# Fitting a helical minibinder to a HicA toxin

A lone tryptophan sits in a loop between a strand and a helix of the target, a type II toxin-antitoxin system HicA family toxin from Methanococcus maripaludis.

Target sequence: MGNSYKIRKVKSSMKKKGFEEENGGNHLKYYFQDENGNRTSVFTVMSHSWLELKDPYISKISKELNFDDKNQFEKYIECTFSKIDYINVLKKKGILTKE

Starting minibinder, 89 residues: NEENKLLDEYADLYADYEDKAEAEIDKLIAEGKDKEALKVMKKYRKELIKAAKEIIKKMKKYRKTLEKLLKQAEQGGVSAERLEKLKLQ

The two are predicted to dock like this:
Amino acid sequence: MGNSYKIRKVKSSMKKKGFEEENGGNHLKYYFQDENGNRTSVFTVMSHSWLELKDPYISKISKELNFDDKNQFEKYIECTFSKIDYINVLKKKGILTKE
Amino acid sequence: NEENKLLDEYADLYADYEDKAEAEIDKLIAEGKDKEALKVMKKYRKELIKAAKEIIKKMKKYRKTLEKLLKQAEQGGVSAERLEKLKLQ
Repeated sequence: MGNSYKIRKVKSSMKKKGFEEENGGNHLKYYFQDENGNRTSVFTVMSHSWLELKDPYISKISKELNFDDKNQFEKYIECTFSKIDYINVLKKKGILTKE
Repeated sequence: NEENKLLDEYADLYADYEDKAEAEIDKLIAEGKDKEALKVMKKYRKELIKAAKEIIKKMKKYRKTLEKLLKQAEQGGVSAERLEKLKLQ
């Protein structure tokens, strides 16, 4: 069972912290934009029909977005893991170029 | 740009496979069968990769072509600063 988050909170947190939302028909696409506003290859998708996000989808999305673990993604949702913290994780993993 | 178009194609295909899997996965979660739900997720991911084979090849080829073009521009006297701006276009 694990934690459950209202999908509106998840979507709001992602958009606030650098993800651009695009409507893809039956689903929503979320693309992370870097510090310069350029779309990166970091993305996930969410169903239009979801009301809550819970496991195993929390674990799946956490891995897709390159978080170190599920807890780090949950902190991102709860706004205790910042956009800058996330950018640093992506740079450390070589997904974004260091500057 | 071309890389963003290919990424968008892959993201659309990814979403289509998630839609196909959603009913099966959600049923297993409702039955408390989380390990089986994870296996179904892995199954559809493998099928997605097979279906996306041509998109993935194009993404790899595009990256190699861009690296070659940047190297040729450097040899032709274009500064590294200008090359970085070209990569962003």

Every structure and binding outcome here comes from computed models of the complex, with nothing measured. Each mutant is made from the incumbent, the best design so far, and all changes are in the binder.

## The first helix and the target's strands

The first mutant combines L7->S, Y14->N, I25->L and D26->W in the binder's first helix. The starting design has no reliable placement on the target, so the old residues have no assignable partners. The mutant is predicted to bind worse and is dropped. It too lacks a settled position, leaving no contacts to explain the result.

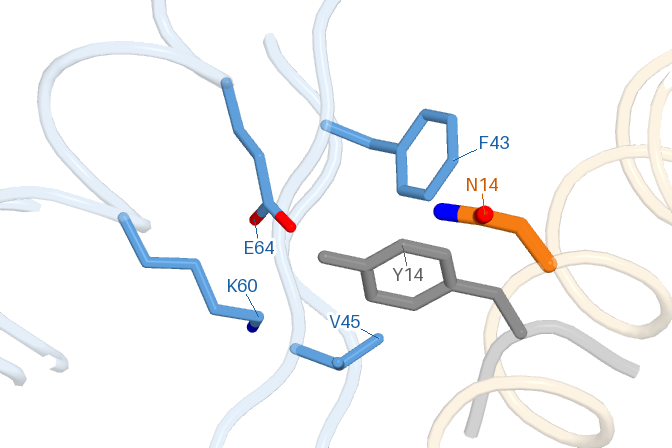
Y14->N with target F43, V45, K60 and E64, showing the old side chain in gray, the new one in orange and target residues in blue. Each close-up shows one of several predicted models, with close polar atoms joined by dashes; the discussion ignores those that don't recur across predictions.

Next come D8->G, Y14->R and E18->L, again with no old contacts to consult. This mutant is predicted to bind better and becomes the incumbent. R14 hydrogen-bonds to the backbone of target F43 and forms a salt bridge with target E64, packing against both. L18 nestles among target V45, M46, S47, W50, Y57 and K60, while G8 grazes target K29. A charge pair beside a nonpolar contact plausibly settles the helix, though no single change can take the credit.

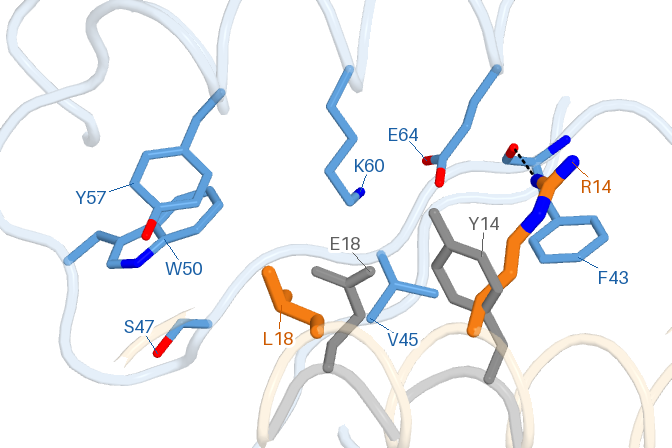
E18->L and Y14->R with target F43, V45, S47, W50, Y57, K60 and E64.

## The margins of the interface

K5->R alters a first-helix residue that has no consistent partner on the target. The mutant is predicted to bind far better, and the change is kept. R5 finds no partner either, while binder D19 stops packing against target H27 and binder E22 loses a hydrogen bond to target S47. The contacts do not explain this gain.

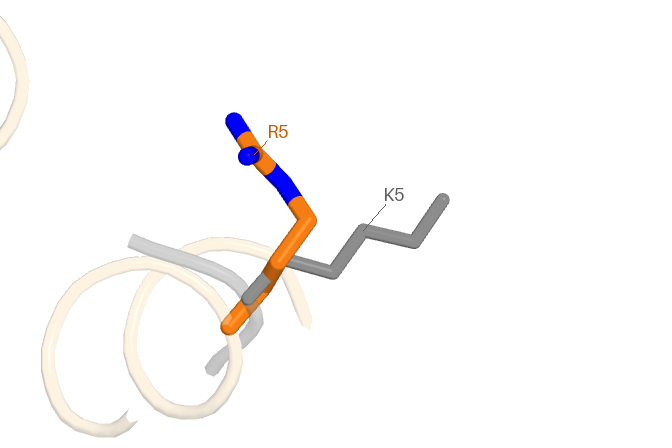
K5->R, with no target residue near enough to draw.

K58->R and L88->N come together. K58, in the second helix, makes no lasting target contact, and L88, in the third, only brushes target N38. Predicted binding is better, so both carry forward. Neither new residue engages the target, although binder R14 now also rests against target V45. Any benefit is probably indirect.

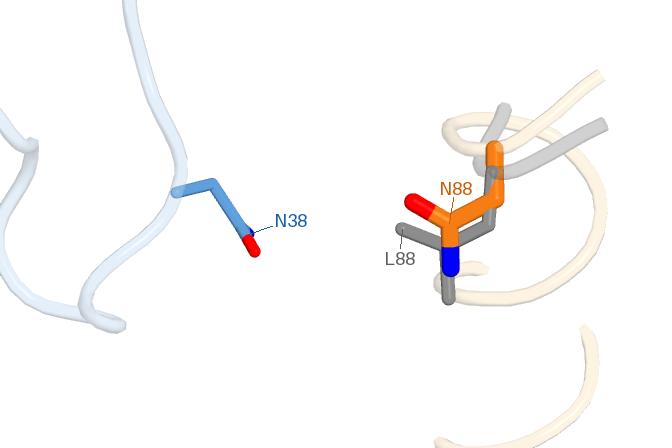
L88->N with target N38.

## Along the face of the first helix

The next mutant carries Y10->M, E22->F and M59->H. In the incumbent, Y10 lies against target F43, E22 hydrogen-bonds to target W50 and leans on target Y57, and M59 skims target S41. It is predicted to bind far worse and is discarded, with no dependable docking. Phenylalanine cannot accept the hydrogen bond that tryptophan offers glutamate, which is one possible cause among the three changes.

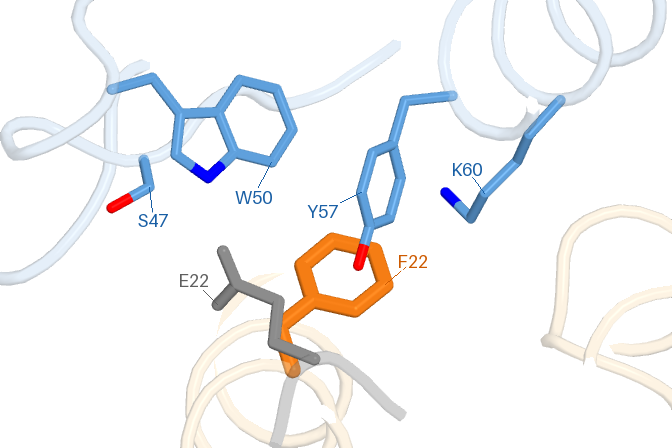
E22->F with target S47, W50, Y57 and K60.

R14->F, I25->F and M59->T replace the arginine that links target F43, V45 and E64, an isoleucine lying on target P56 and Y57, and the methionine near target S41. Binding is predicted to be far worse, and the incumbent stays. The mutant has no clear placement. Losing both the salt bridge and the backbone hydrogen bond of R14 is a likely contributor, since an aromatic ring supplies neither.

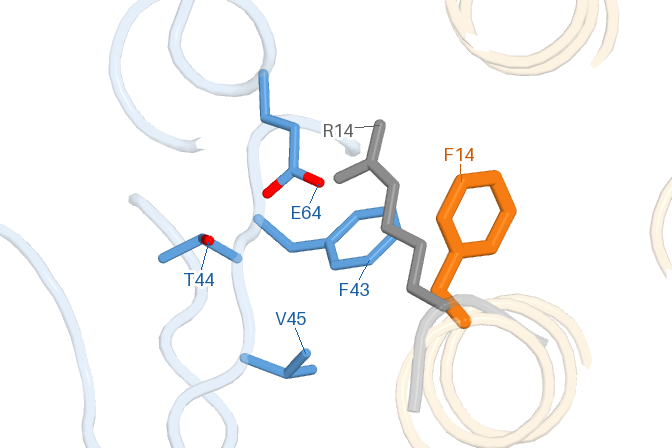
R14->F with target F43, T44, V45 and E64.

Another mutant brings D12->W, A15->M, L38->A and E74->K. D12 forms a salt bridge with target K29, and A15 sits against target H27, hydrogen-bonding to it through the binder backbone. L38 lightly touches target P56, and E74 has no regular partner. The combination is predicted to bind far worse and is set aside. No trustworthy complex emerges, perhaps because a charge pair disappears just as two bulky side chains crowd the target's strands.

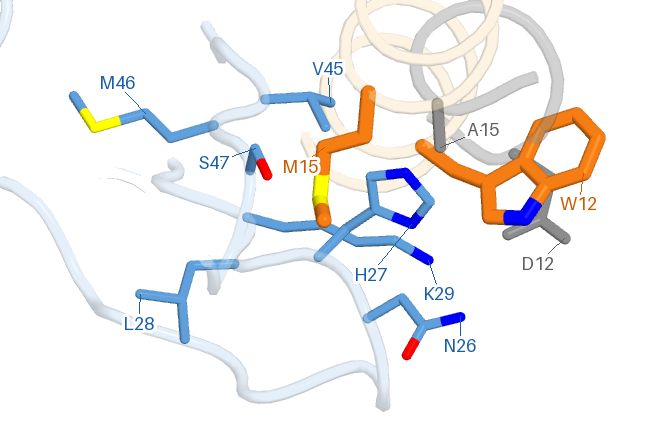
A15->M and D12->W, overlaid on the incumbent's pose, with target N26, H27, L28, K29, V45, M46 and S47.

N4->L, D19->E, I29->L and E84->D follow. D19 hydrogen-bonds to target H27, while the others make glancing contacts: N4 with target R39, I29 with target K54, D55 and P56, and E84 with target N38. This mutant is predicted to bind worse and is not kept. L29 rests on target P56, and L4 and D84 have no stable partners. E19 still meets target H27, but the hydrogen bonds to that histidine from binder positions 19 and 15 are gone. Their loss may outweigh new contacts elsewhere, such as binder L7 against target Y31.

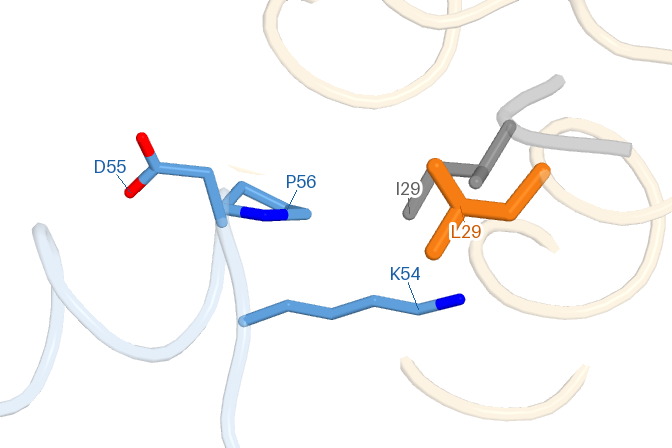
I29->L with target K54, D55 and P56.

L7->Y, E22->Q, D26->M and M41->W span much of the interface. L7 lies across target R39, S41 and F43, while E22 and D26 hydrogen-bond to target W50 and Y57, respectively. M41, in the second helix, covers target P56, Y57 and K60. The prediction is for far worse binding, so the incumbent holds. Without a credible docked structure, one can only suspect that the two larger rings overfill their spaces or that the altered polar contacts matter.

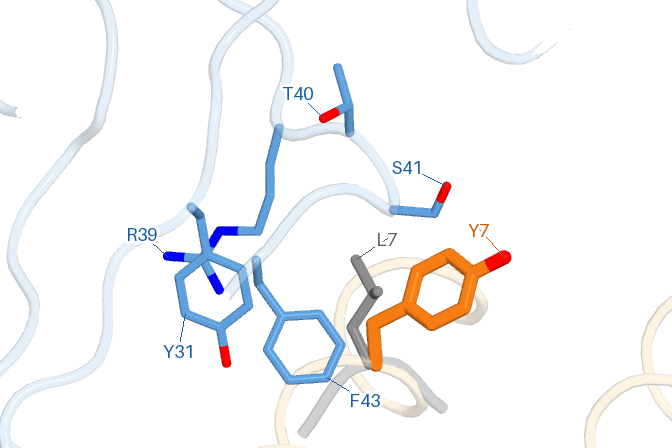
L7->Y with target Y31, R39, T40, S41 and F43.

## Around target W50 and F43

L18->E, made alone, restores the starting glutamate where leucine touches target V45, M46, S47, W50, Y57 and K60. It is predicted to bind far worse, and leucine stays. E18 makes a salt bridge with target K60 but gives up the other partners and sits near the like charge of target E64. Binder E22 also stops packing against target Y57. Because the change is isolated, the preference for leucine over glutamate is clear. The likely reason is that one salt bridge cannot repay lost packing and the cost of putting a charge against a largely nonpolar patch.

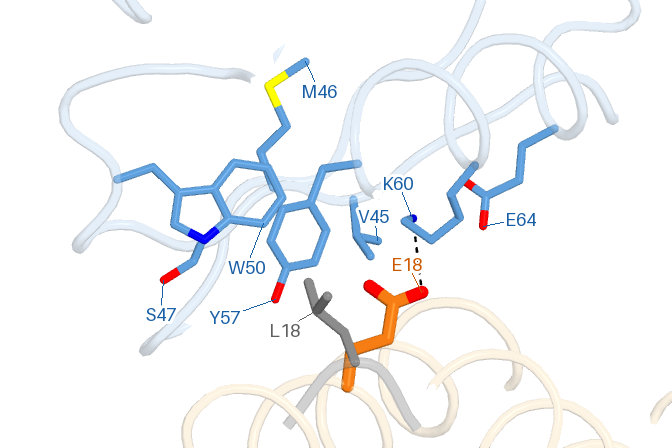
L18->E with target V45, M46, S47, W50, Y57, K60 and E64.

Y10->M, A11->W, R14->N and L38->E are tried next. Y10, A11 and R14 surround target F43, with A11 also meeting target K29 and R14 reaching target V45 and E64. L38 brushes target P56. The mutant is predicted to bind far worse and is dropped. M10 and E38 keep the old contacts, and W11 spreads across target G24, K29, Y31, F43 and V45. N14 hydrogen-bonds to target E64 but lacks the salt bridge and the bond to the target backbone, and binder L7 leaves target F43. The tryptophan may wedge the helix out of position despite its broad contact.

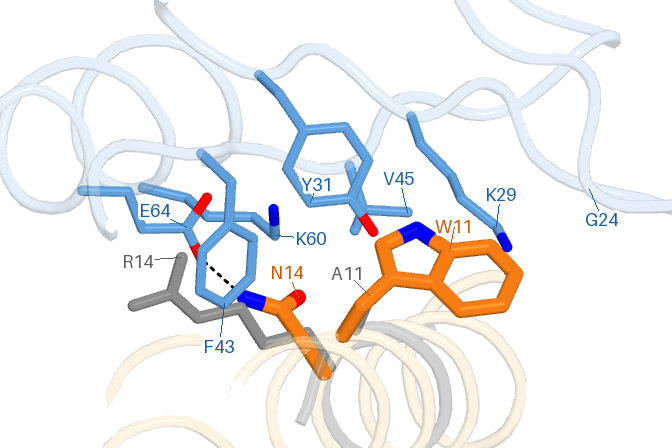
A11->W and R14->N with target G24, K29, Y31, F43, V45, K60 and E64.

A11->W returns alongside Y10->V and R45->E. Y10 and A11 share target F43, A11 also touches target K29, and R45 lies against target K63. This mutant is predicted to bind far worse, leaving the incumbent in place, and it cannot be positioned with confidence. Binder R14 is intact this time, which adds to the suspicion that tryptophan is too large for position 11, although the accompanying changes prevent a firm conclusion.

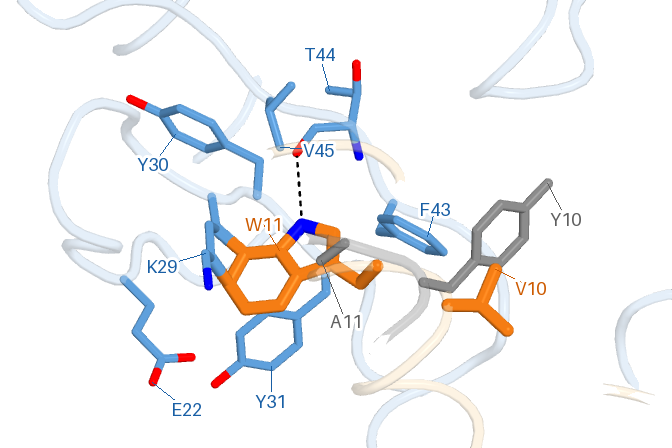
A11->W and Y10->V with target E22, K29, Y30, Y31, F43, T44 and V45.

## The second helix and the adjoining first-helix face

L48->E and I49->Q make two second-helix residues polar, neither of which has a persistent target contact. The pair is predicted to bind better and joins the incumbent. Q49 stays clear of the target, and E48 approaches target E64, a pairing that would normally repel. Binder E22 gains packing against target W50, and binder R45 against target K60. Meanwhile, binder A15 loses its hydrogen bond to target H27, and binder L18 leaves target S47. A small shift in seating may help, but the contacts give no clear explanation.

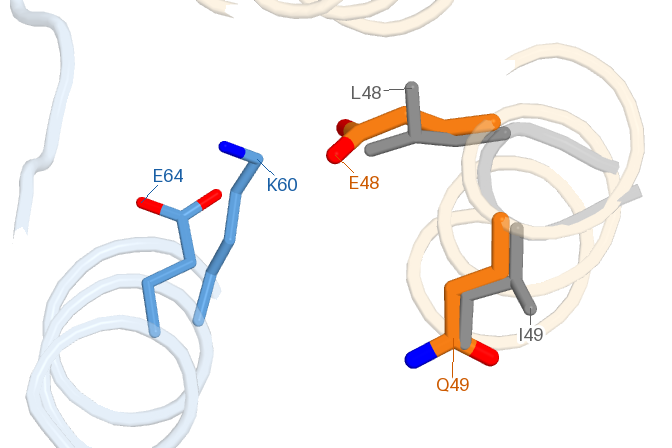
L48->E and I49->Q with target K60 and E64.

D19->A, A37->V and K87->M alter a hydrogen-bond partner of target H27 and two residues that just reach target P56 and N36, respectively. The mutant is predicted to bind about as well as the incumbent, which is retained. V37 now presses on target P56, while A19 and M87 have no regular partners. Binder I25 leaves target P56, and binder D26 loses its hydrogen bond to target Y57. Gains and losses may cancel, and the D19 hydrogen bond appears dispensable in this setting.

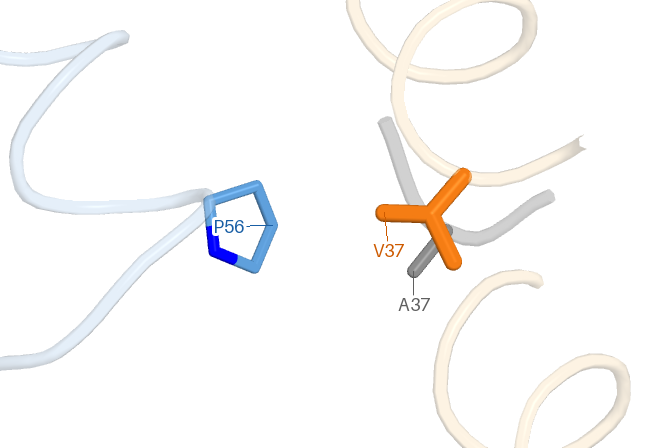
A37->V with target P56.

Y10->L, A11->V and M41->Y involve both helices. Y10 touches target F43, A11 now fits among target K29, Y31 and F43, and M41 covers target P56, Y57 and K60. Predicted binding is worse, so none is kept. L10 and V11 retain the same partners, but Y41 misses target Y57. Binder L18 loses target M46 and Y57, and binder E22 trades packing against target W50 for hydrogen bonds to target S47 and S49. Extra bulk at position 11 or 41 may be shifting the binder.

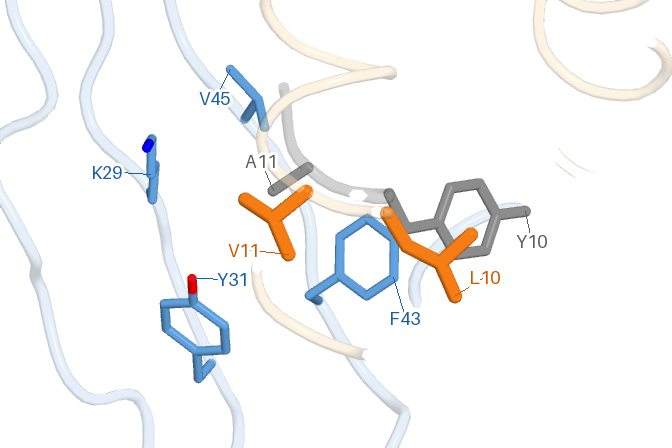
A11->V and Y10->L with target K29, Y31, F43 and V45.

R14->Y, L18->E and M41->Y replace the arginine held by target F43, V45 and E64, the leucine against target V45, M46, W50 and Y57, and the methionine over target P56, Y57 and K60. This mutant is predicted to bind far worse and is discarded. It has no well-defined position on the target. The result fits the earlier effect of L18->E alone, and removing the arginine's polar bonds probably adds to it.

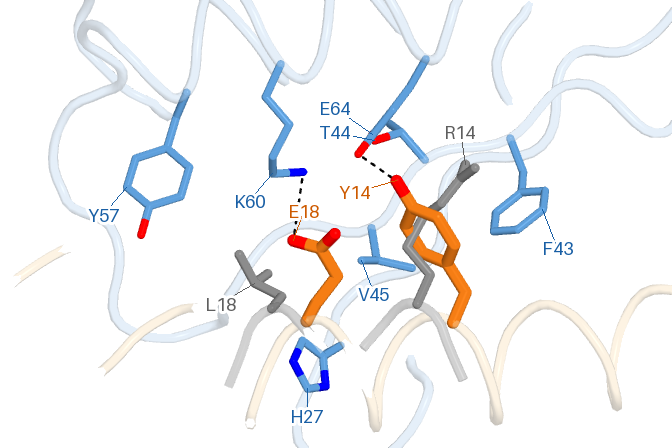
R14->Y and L18->E with target H27, F43, T44, V45, Y57, K60 and E64.

E3->M, M41->I, K42->E and K85->A come as a group. Of the old residues, only M41 consistently touches the target, at target P56, Y57 and K60. The mutant is predicted to bind better and becomes the incumbent. I41 keeps target P56 and K60, E42 grazes target K63, and M3 and A85 have no lasting partners. Binder L7 gains target T40 and binder I29 gains target K54 and Y57, while binder L18 loses target V45, M46 and Y57. Closer seating at both ends of the first helix may explain the gain, which belongs to the group as a whole.

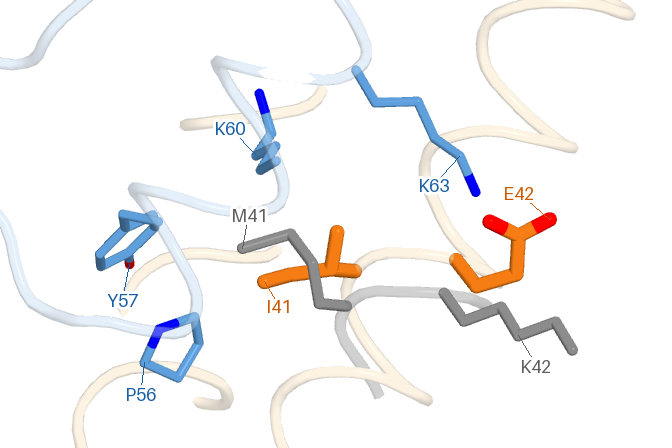
M41->I and K42->E with target P56, Y57, K60 and K63.

## The whole interface

This incumbent is the best design overall. It has a confidently modelled interface and is predicted to bind far better than the start.

Final sequence: NEMNRLLGEYADLRADYLDKAEAEIDKLIAEGKDKEALKVIEKYRKEEQKAAKEIIKRMKKYRKTLEKLLKQAEQGGVSAERLEALKNQ

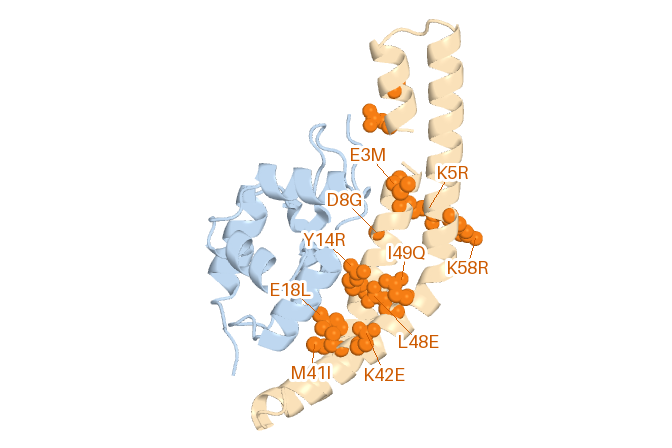
The final complex, with the target in pale blue, the binder in pale orange and side chains that differ from the start as orange spheres.

The predictions favor a long helix running from the target's strands, past target W50, to target P56 and Y57. At the strand end, binder L7, Y10 and A11 enclose target F43, binder D12 pairs with target K29, and binder A15 lies against target H27. Small side chains seem preferable at positions 11 and 15, although larger ones appear only alongside other changes.

In the middle, the models favor arginine at binder position 14, reaching both target E64 and the backbone of target F43, and leucine at position 18, which ends up against target W50. Further along, the acidic binder residues E22 and D26 supply hydrogen bonds, the former to target S47 and W50 and the latter to target Y57. Aliphatic side chains at binder positions 25, 29, 37, 38 and 41 cover the patch formed by target P56 and Y57. Arginine is also strongly favored over lysine at binder position 5, for reasons the contacts do not reveal.

The clearest thing to avoid, by these predictions, is glutamate at binder position 18. With less certainty, they also discourage removing binder R14, replacing binder E22, or introducing large aromatic side chains at binder positions 7, 11, 12 and 41.